Designing a nanobody against a Sneathiella cobalamin biosynthesis protein

The target is a cobalamin biosynthesis protein from Sneathiella, or possibly one domain of it: MKAFLGIGFRSDATLASFEDVYEKVNSGFHICGVATLSGKEKTPAFIQFISEMDVPVSVHSRESLGRFKTPSVTVKSVEIYGVSSVAEASALAAAGPSSRLCGKRQVSDDGMATAAIAMQRKTVGEV

The starting nanobody, numbered sequentially along its chain: EVQLVESGGGVVQPGGSLRLSCVASRILVSEVLIAWYRQTPGNQRDWLATIFTDGDTVYADSVKGRFTVSRDNAKNTVYLQMNSLRPEDTALYYCRDLLYNYWGQGTLVTVSS

Modelled complex:
């Protein structure tokens, strides 16, 4: 079972922002990759966070993420990026076709970071 | 399978310089994100710098102004130029491909008078 973490955030997010939202969203998933919107990966605090995770990091274009319909819609994200939810869309993009969101999108206490988990779909009979 | 091989480590005096190399195989350094890390015994790895596919670079505050990352696509190599070295820069230095999460084996840098 492969789970993928999607992260959206403001430029002033800190390592604490990412650690907080990760703790909130992860209820025991084995995270196999972290994903975000292209350009966001250049933020030092995010780089520090992903350094602690020791998993692949994927970045996804506005065009790619804009194709997703997500349960959460952030007006500012739509206006700026054309993406309804960076966290949800990037998680789904990383998890691949037929993936699904697991649990609720979470927001850090300081409001600077959001996270979502998507599961790669498995064939029937996988234990 | 992707391989990353670091080299160029050694012993250098405080204030000295070294250039580390990270040679990649089975990936193109121009198509992935390559980061440099260092680790001292008993501690977690510290991120130092990242070079992005477009050639942009980002540095940790602890090394900004002293360390420079560059890339030679023809040699499929990423470099870490380390200047004004201090004893606290003594560590095992690693390169890492962030997209596929491959690590090199490390090259040792010792800064000692």
């Amino acid at each position: 079972m492969k789970a993928f973490l999607g992260i959206g955030f403001r430029s002033d997010a800190t390592l604490a922002s990412f650690e907080d939202v990760y703790e909130k969203v992860n209820s025991g998933f084995h995270i196999c990759g972290v994903a975000t919107l292209s350009g966001k990966e250049k933020t030092p605090a995010f780089i520090q966070f992903i350094s602690e995770m020791d998993v692949p990091v994927s970045v996804h274009s506005r065009e790619s993420l804009g194709r997703f319909k997500t349960p959460s819609v952030t007006v500012k994200s739509v206006e700026i990026y054309g993406v309804s939810s960076v966290a949800e869309a990037s998680a789904l993009a990383a998890a691949g076709p037929s993936s699904r969101l697991c649990g609720k999108r979470q927001v850090s206490d300081d409001g600077m970071a959001t996270a979502a988990i998507a599961m790669q779909r498995k064939t029937v009979g996988e234990v | 399978e992707v391989q990353l091989v670091e080299s160029g480590g050694g012993v250098v005096q405080p204030g000295g310089s070294l250039r580390l190399s990270c040679v990649a195989s089975r990936i193109l350094v121009s198509e992935v994100l390559i980061a440099w890390y260092r680790q001292t015994p008993g501690n977690q790895r510290d991120w130092l710098a990242t070079i992005f596919t477009d050639g942009d670079t980002v540095y940790a505050d602890s090394v900004k102004g002293r360390f420079t990352v560059s890339r030679d696509n023809a040699k499929n190599t990423v470099y870490l130029q380390m200047n004004s070295l201090r004893p606290e820069d003594t560590a095992l230095y690693y390169c890492r491909d962030l997209l596929y999460n491959y690590w090199g084996q490390g090259t040792l840098v010792t800064v000692s008078s």

The structures and the effect of every edit come from computational prediction, and none is measured.

1. The first variant puts leucine in place of Asn101 in the binder's CDR3 loop. The asparagine hydrogen-bonds to the side chain and backbone of target Asp54 and rests against target Val55 and Pro56. The variant is a far poorer predicted binder, so the starting design remains the current lead. No reliable binding pose emerges, probably because leucine's side chain cannot form hydrogen bonds.

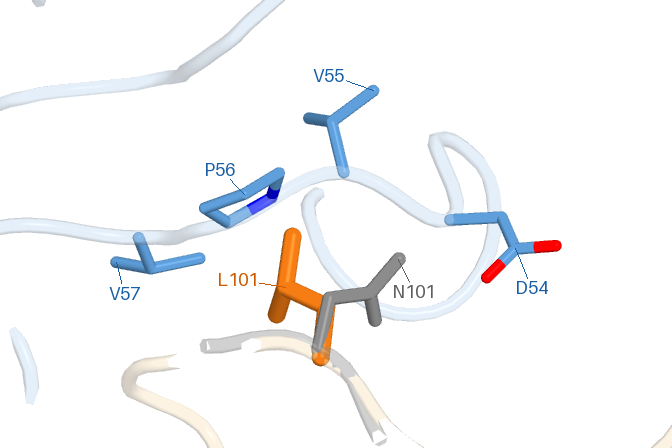
Leucine (orange) in place of Asn101 (gray), overlaid on the earlier pose, with target residues Asp54 to Val57 in blue. Each close-up shows one of several predicted models, with close polar atoms joined by dashes; the text counts only contacts that most of the models share.

2. Phenylalanine goes in place of Leu99, a CDR3 residue that only grazes target Pro56, Val57 and Ser58. This comes out ahead in the prediction and becomes the current lead. Phe99 packs against target Val59 and binder Leu98 gains target Ile50, while binder Val58 loses target Ile47. The larger ring seems to reach a hydrophobic patch that leucine misses.

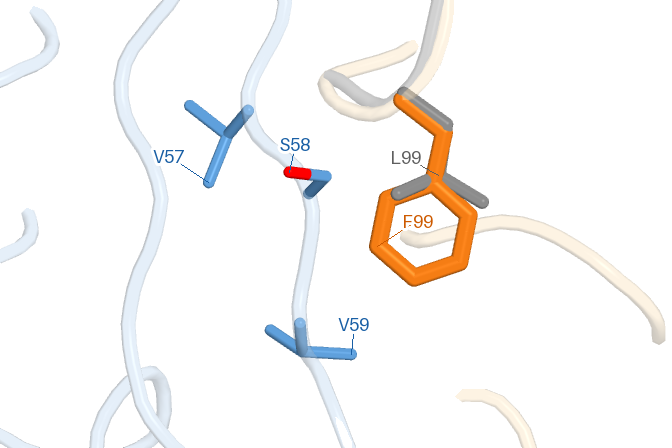
Phenylalanine in place of Leu99, beside target Val57, Ser58 and Val59.

3. Next is valine in place of Asn101, which still bonds to target Asp54 and contacts Val55 and Pro56 beside it. The edit is predicted to be strongly deleterious. The nanobody has no convincing placement, suggesting that a smaller nonpolar side chain is no better a substitute for the amide.

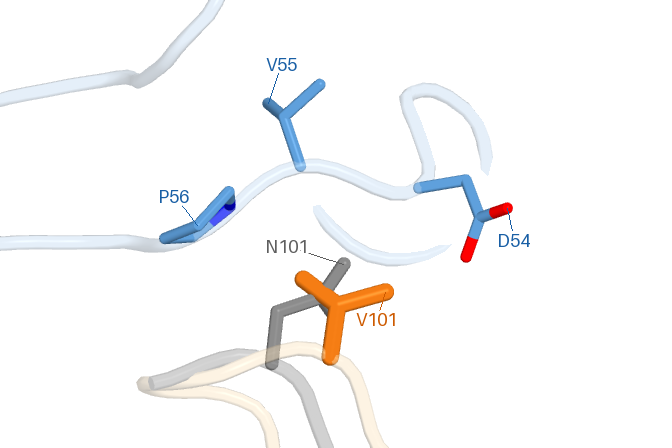
Valine in place of Asn101, with target Asp54, Val55 and Pro56.

4. In CDR2, isoleucine goes in place of Asp56, which forms a salt bridge with target Lys42. The variant comes out far behind in the prediction. Its docking is uncertain, plausibly because isoleucine offers the lysine no negative charge.

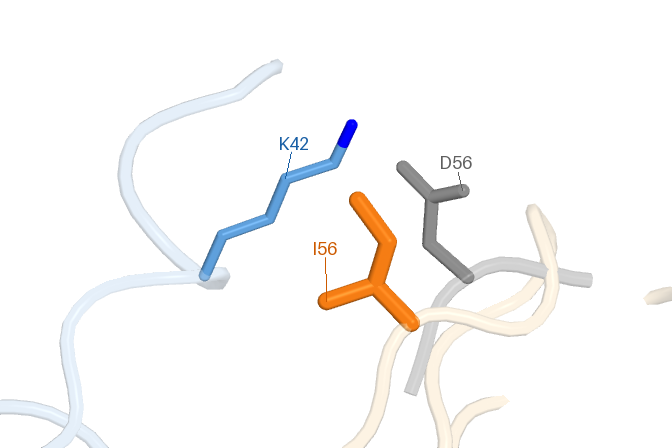
Isoleucine in place of Asp56, near target Lys42.

5. This variant has histidine in place of Asp56, the same partner of target Lys42. It is a much poorer predicted binder, without a dependable pose. Histidine is polar but not negative, so polarity alone appears insufficient here.

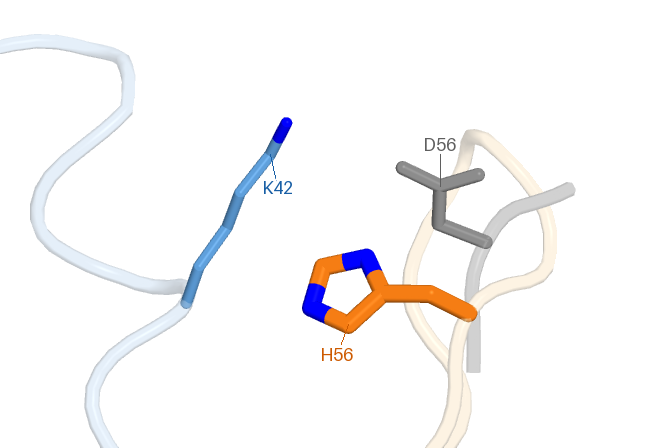
Histidine in place of Asp56, near target Lys42.

6. Threonine goes in place of Leu98, whose side chain touches target Ile50 while its backbone hydrogen-bonds to that of target Val57. The edit is predicted to be highly deleterious, and the complex is left ill-defined. Threonine could in principle keep the backbone bond, so the likelier problem is its shorter, more polar side chain.

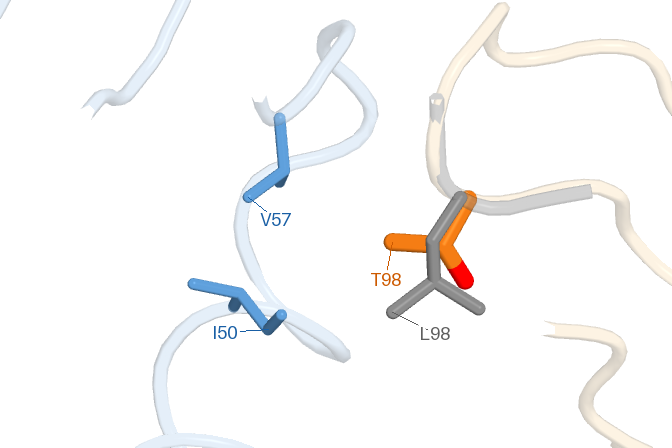
Threonine in place of Leu98, with target Ile50 and Val57.

7. Here aspartate stands in place of Asn101, the hydrogen-bond partner of target Asp54. The variant falls far behind in the prediction, with no trustworthy pose. Aspartate has nearly the shape of asparagine, but it lacks the amide's hydrogen-bond donor and probably repels the target's carboxylate.

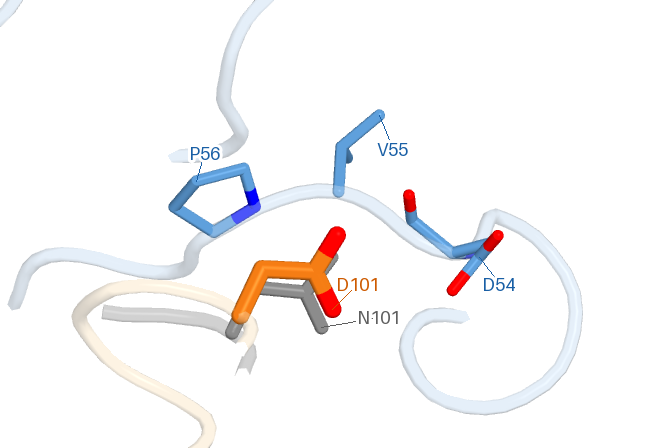
Aspartate in place of Asn101, with target Asp54, Val55 and Pro56.

8. Asparagine goes in place of Arg96, a CDR3 residue that hydrogen-bonds to the backbone of target Val55. The result is a far poorer predicted binder with no settled position on the target. Asparagine can donate hydrogen bonds too, but it is uncharged and may be too short to span the gap.

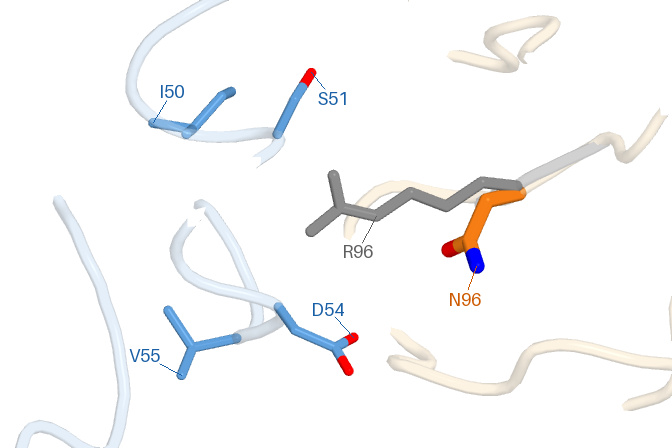
Asparagine in place of Arg96, overlaid on the earlier pose, with target Ile50, Ser51, Asp54 and Val55.

9. The next edit is arginine in place of the binder's Asp54, which makes its own salt bridge from CDR2 to target Lys42. It is predicted to be strongly deleterious, and no clear pose survives. Reversing the charge presumably turns attraction to the lysine into repulsion.

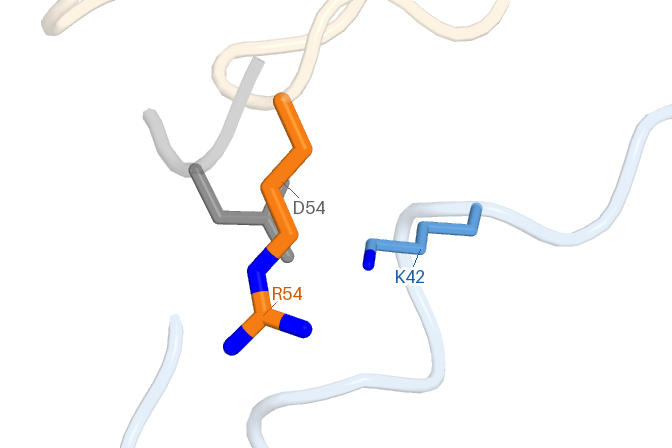
Arginine in place of binder Asp54, near target Lys42.

10. Glutamine goes in place of Leu98, which lies against target Ile50 and pairs with the backbone of target Val57. The variant comes out far behind in the prediction and cannot be placed reliably. Glutamine is longer than threonine yet fares similarly, which points to a need for hydrophobic character.

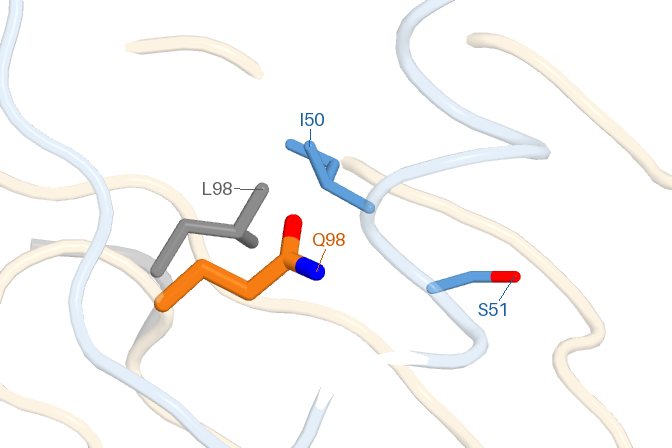
Glutamine in place of Leu98, with target Ile50 and Ser51.

11. This variant carries isoleucine in place of Arg96, the donor to the backbone of target Val55. It is a much poorer predicted binder. The binding mode is unresolved, consistent with a short hydrocarbon being unable to replace a long, charged hydrogen-bond donor.

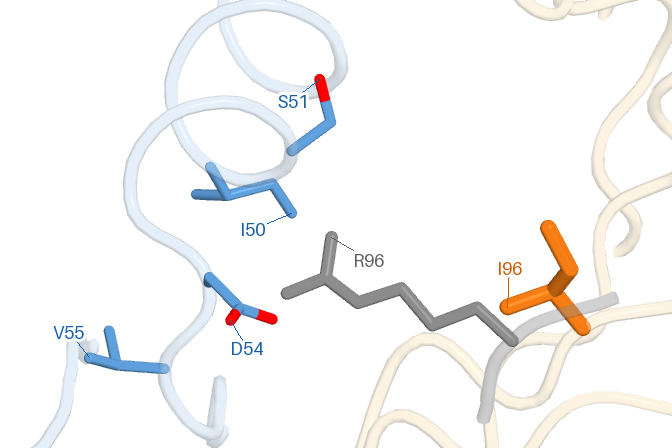
Isoleucine in place of Arg96, with target Ile50, Ser51, Asp54 and Val55.

12. In CDR1, lysine goes in place of Glu31, which has no consistent contact with the target. The edit is predicted to be beneficial and joins Phe99 in the current lead. Lys31 makes no lasting contact either, although binder Val58 regains target Ile47. The contacts offer no direct explanation, and a longer-range effect of the charge is only a possibility.

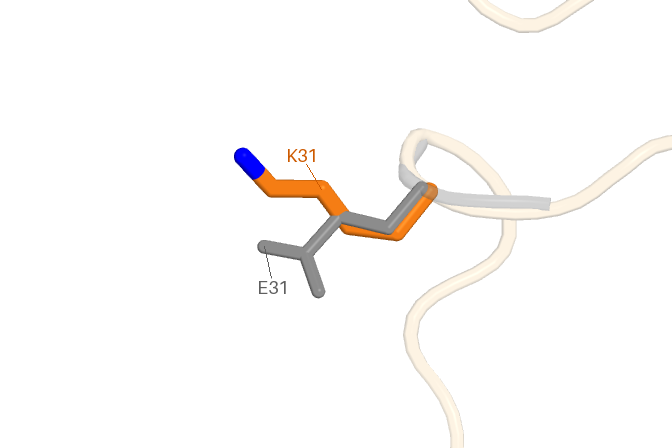
Lysine in place of Glu31, with no target residue close enough to show.

13. Leucine returns in place of Phe99, which sits against target Val59. The variant comes out far behind the current lead in the prediction. Leu99 merely brushes target Pro56 and Val57, and binder Leu98 loses target Ile50. This mirrors the second variant and supports the idea that the ring helps seat CDR3.

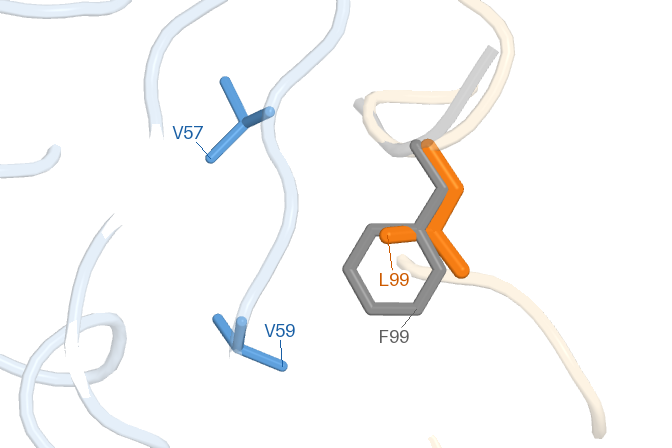
Leucine in place of Phe99, with target Val57 and Val59.

14. Tryptophan goes in place of Tyr100, a CDR3 residue in glancing contact with target Pro56. The edit is predicted to be roughly neutral, and the current lead keeps its tyrosine. Tryptophan only skims the same proline, so its extra surface apparently goes unused.

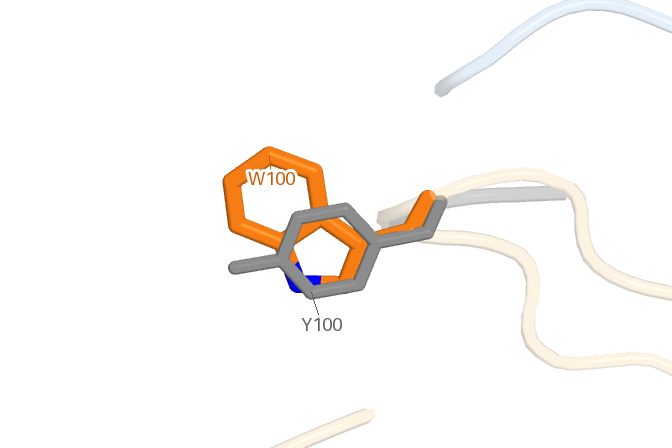
Tryptophan in place of Tyr100, with no target residue near enough to draw.

15. Now lysine stands in place of Asn101, which bonds to target Asp54 and leans on target Val55 and Pro56. This is a far poorer predicted binder, lacking a credible pose. A positive charge might seem suited to an aspartate, but the long side chain probably cannot reproduce the compact amide's bonding geometry.

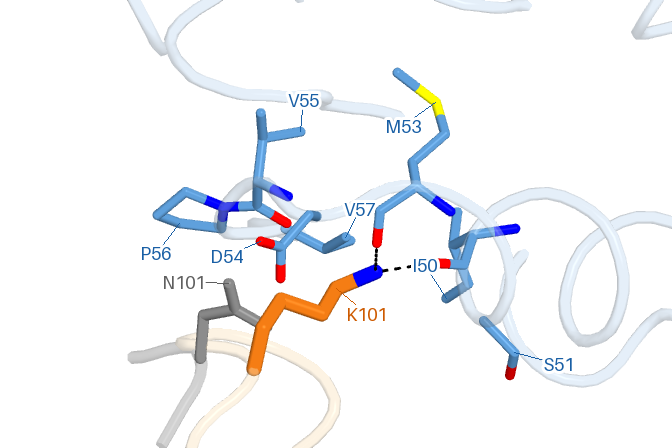
Lysine in place of Asn101, with target Ile50, Ser51 and Met53 to Val57.

16. Proline goes in place of Val58, a CDR2 residue touching Pro44 and Ile47 on the target's helix. The edit is predicted to be highly deleterious. The new proline has only faint contact with target Lys42 and Ile47, though binder Phe52 picks up that isoleucine. Lost packing and proline's constraint on the backbone may both contribute.

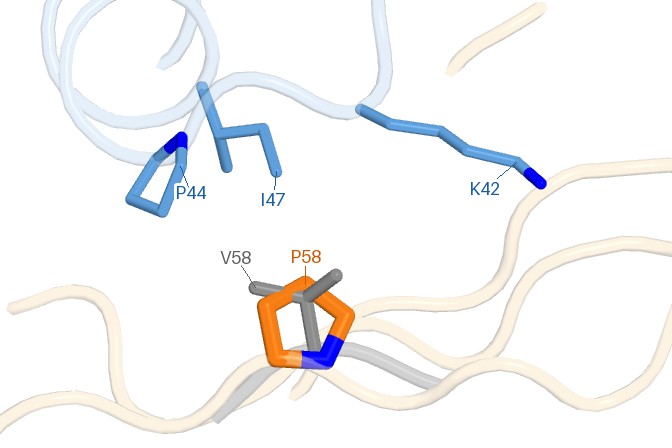
Proline in place of Val58, with target Lys42, Pro44 and Ile47.

17. Valine in place of Asn101 is tried again, now alongside Lys31, with the asparagine still engaging target Asp54, Val55 and Pro56. It comes out far behind in the prediction. The pose is again uncertain, so Lys31 apparently cannot make up for the missing hydrogen bonds.

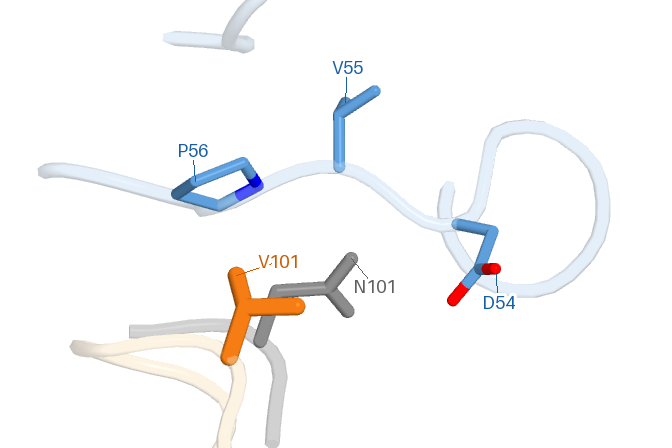
Valine in place of Asn101, beside target Asp54, Val55 and Pro56.

18. In CDR1, tryptophan goes in place of Leu33, which contacts target Glu41. The variant is a far better predicted binder and becomes the current lead. Trp33 keeps that contact and adds target Ile47 and Val59, so its broad ring likely helps by bridging the target's helix and strand. Nearby, binder Tyr37 gains a hydrogen bond to the backbone of target Ser51, and binder Phe52 and Asp56 gain packing against target Ile47 and Lys42, respectively. In exchange, binder Phe52, Val58 and Leu98 give up their respective contacts with target Glu41, Ile47 and Ile50.

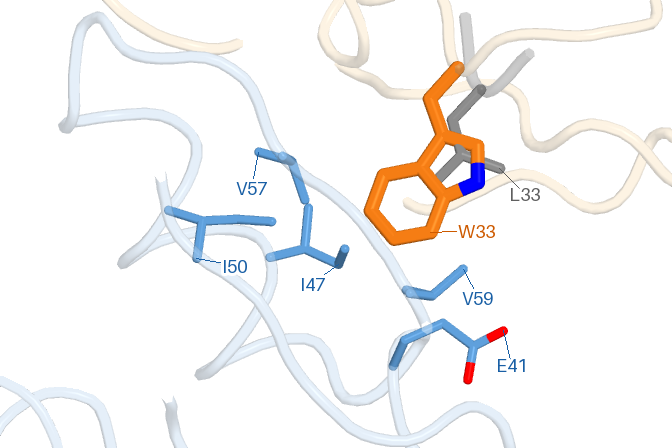
Tryptophan in place of Leu33, with target Glu41, Ile47, Ile50, Val57 and Val59.

19. Isoleucine goes in place of Arg96, which now hydrogen-bonds to the backbones of target Ser51, Met53 and Val55. The edit is predicted to be strongly deleterious. Ile96 has no stable contact with the target. Binder Tyr37 gains a hydrogen bond to target Ser51, and packing on target Val57 passes from binder Leu98 to Phe99, but neither shift seems to compensate for the arginine's bonds.

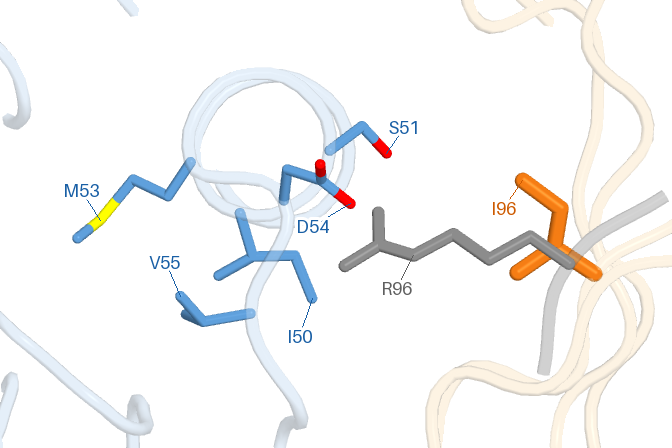
Isoleucine in place of Arg96, with target Ile50, Ser51 and Met53 to Val55.

The best design overall is variant 18, a far better predicted binder than the start, with a confidently modelled interface. It carries lysine in place of Glu31, tryptophan in place of Leu33 and phenylalanine in place of Leu99.

Its sequence is: EVQLVESGGGVVQPGGSLRLSCVASRILVSKVWIAWYRQTPGNQRDWLATIFTDGDTVYADSVKGRFTVSRDNAKNTVYLQMNSLRPEDTALYYCRDLFYNYWGQGTLVTVSS

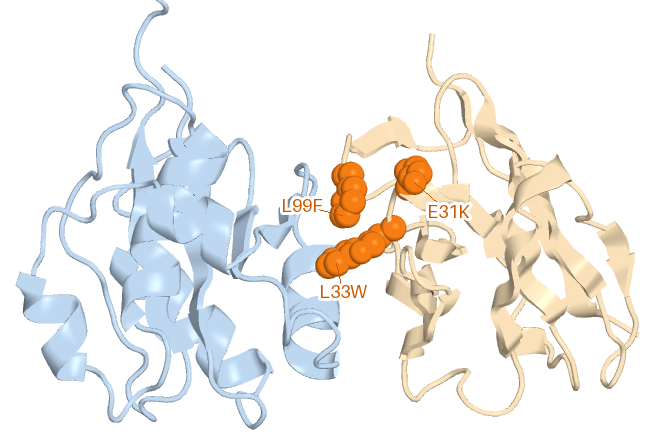
The final complex, with the target pale blue, the binder pale orange and the edited side chains Lys31, Trp33 and Phe99 as orange spheres.

Against this target, the predictions favor large aromatic side chains where they can reach hydrophobic surface: binder Trp33 on target Ile47 and Val59, and Phe99 in CDR3. They also favor hydrophobic leucine at binder position 98, whose backbone pairs with target Val57. Binder Lys31 is preferred to glutamate for unclear reasons, while a larger ring at position 100 adds nothing evident. Binder Tyr37, Trp47, Phe52 and Trp103 also line the modelled interface, but no variant tests them.

The polar contacts look demanding. The predictions favor aspartates at binder positions 54 and 56 for target Lys42, a long donor in binder Arg96 for the target's backbone, and the compact amide of binder Asn101 for target Asp54. They argue against removing or reversing those charges, putting nonpolar or charged residues at binder position 101, making position 98 polar, or introducing proline at position 58.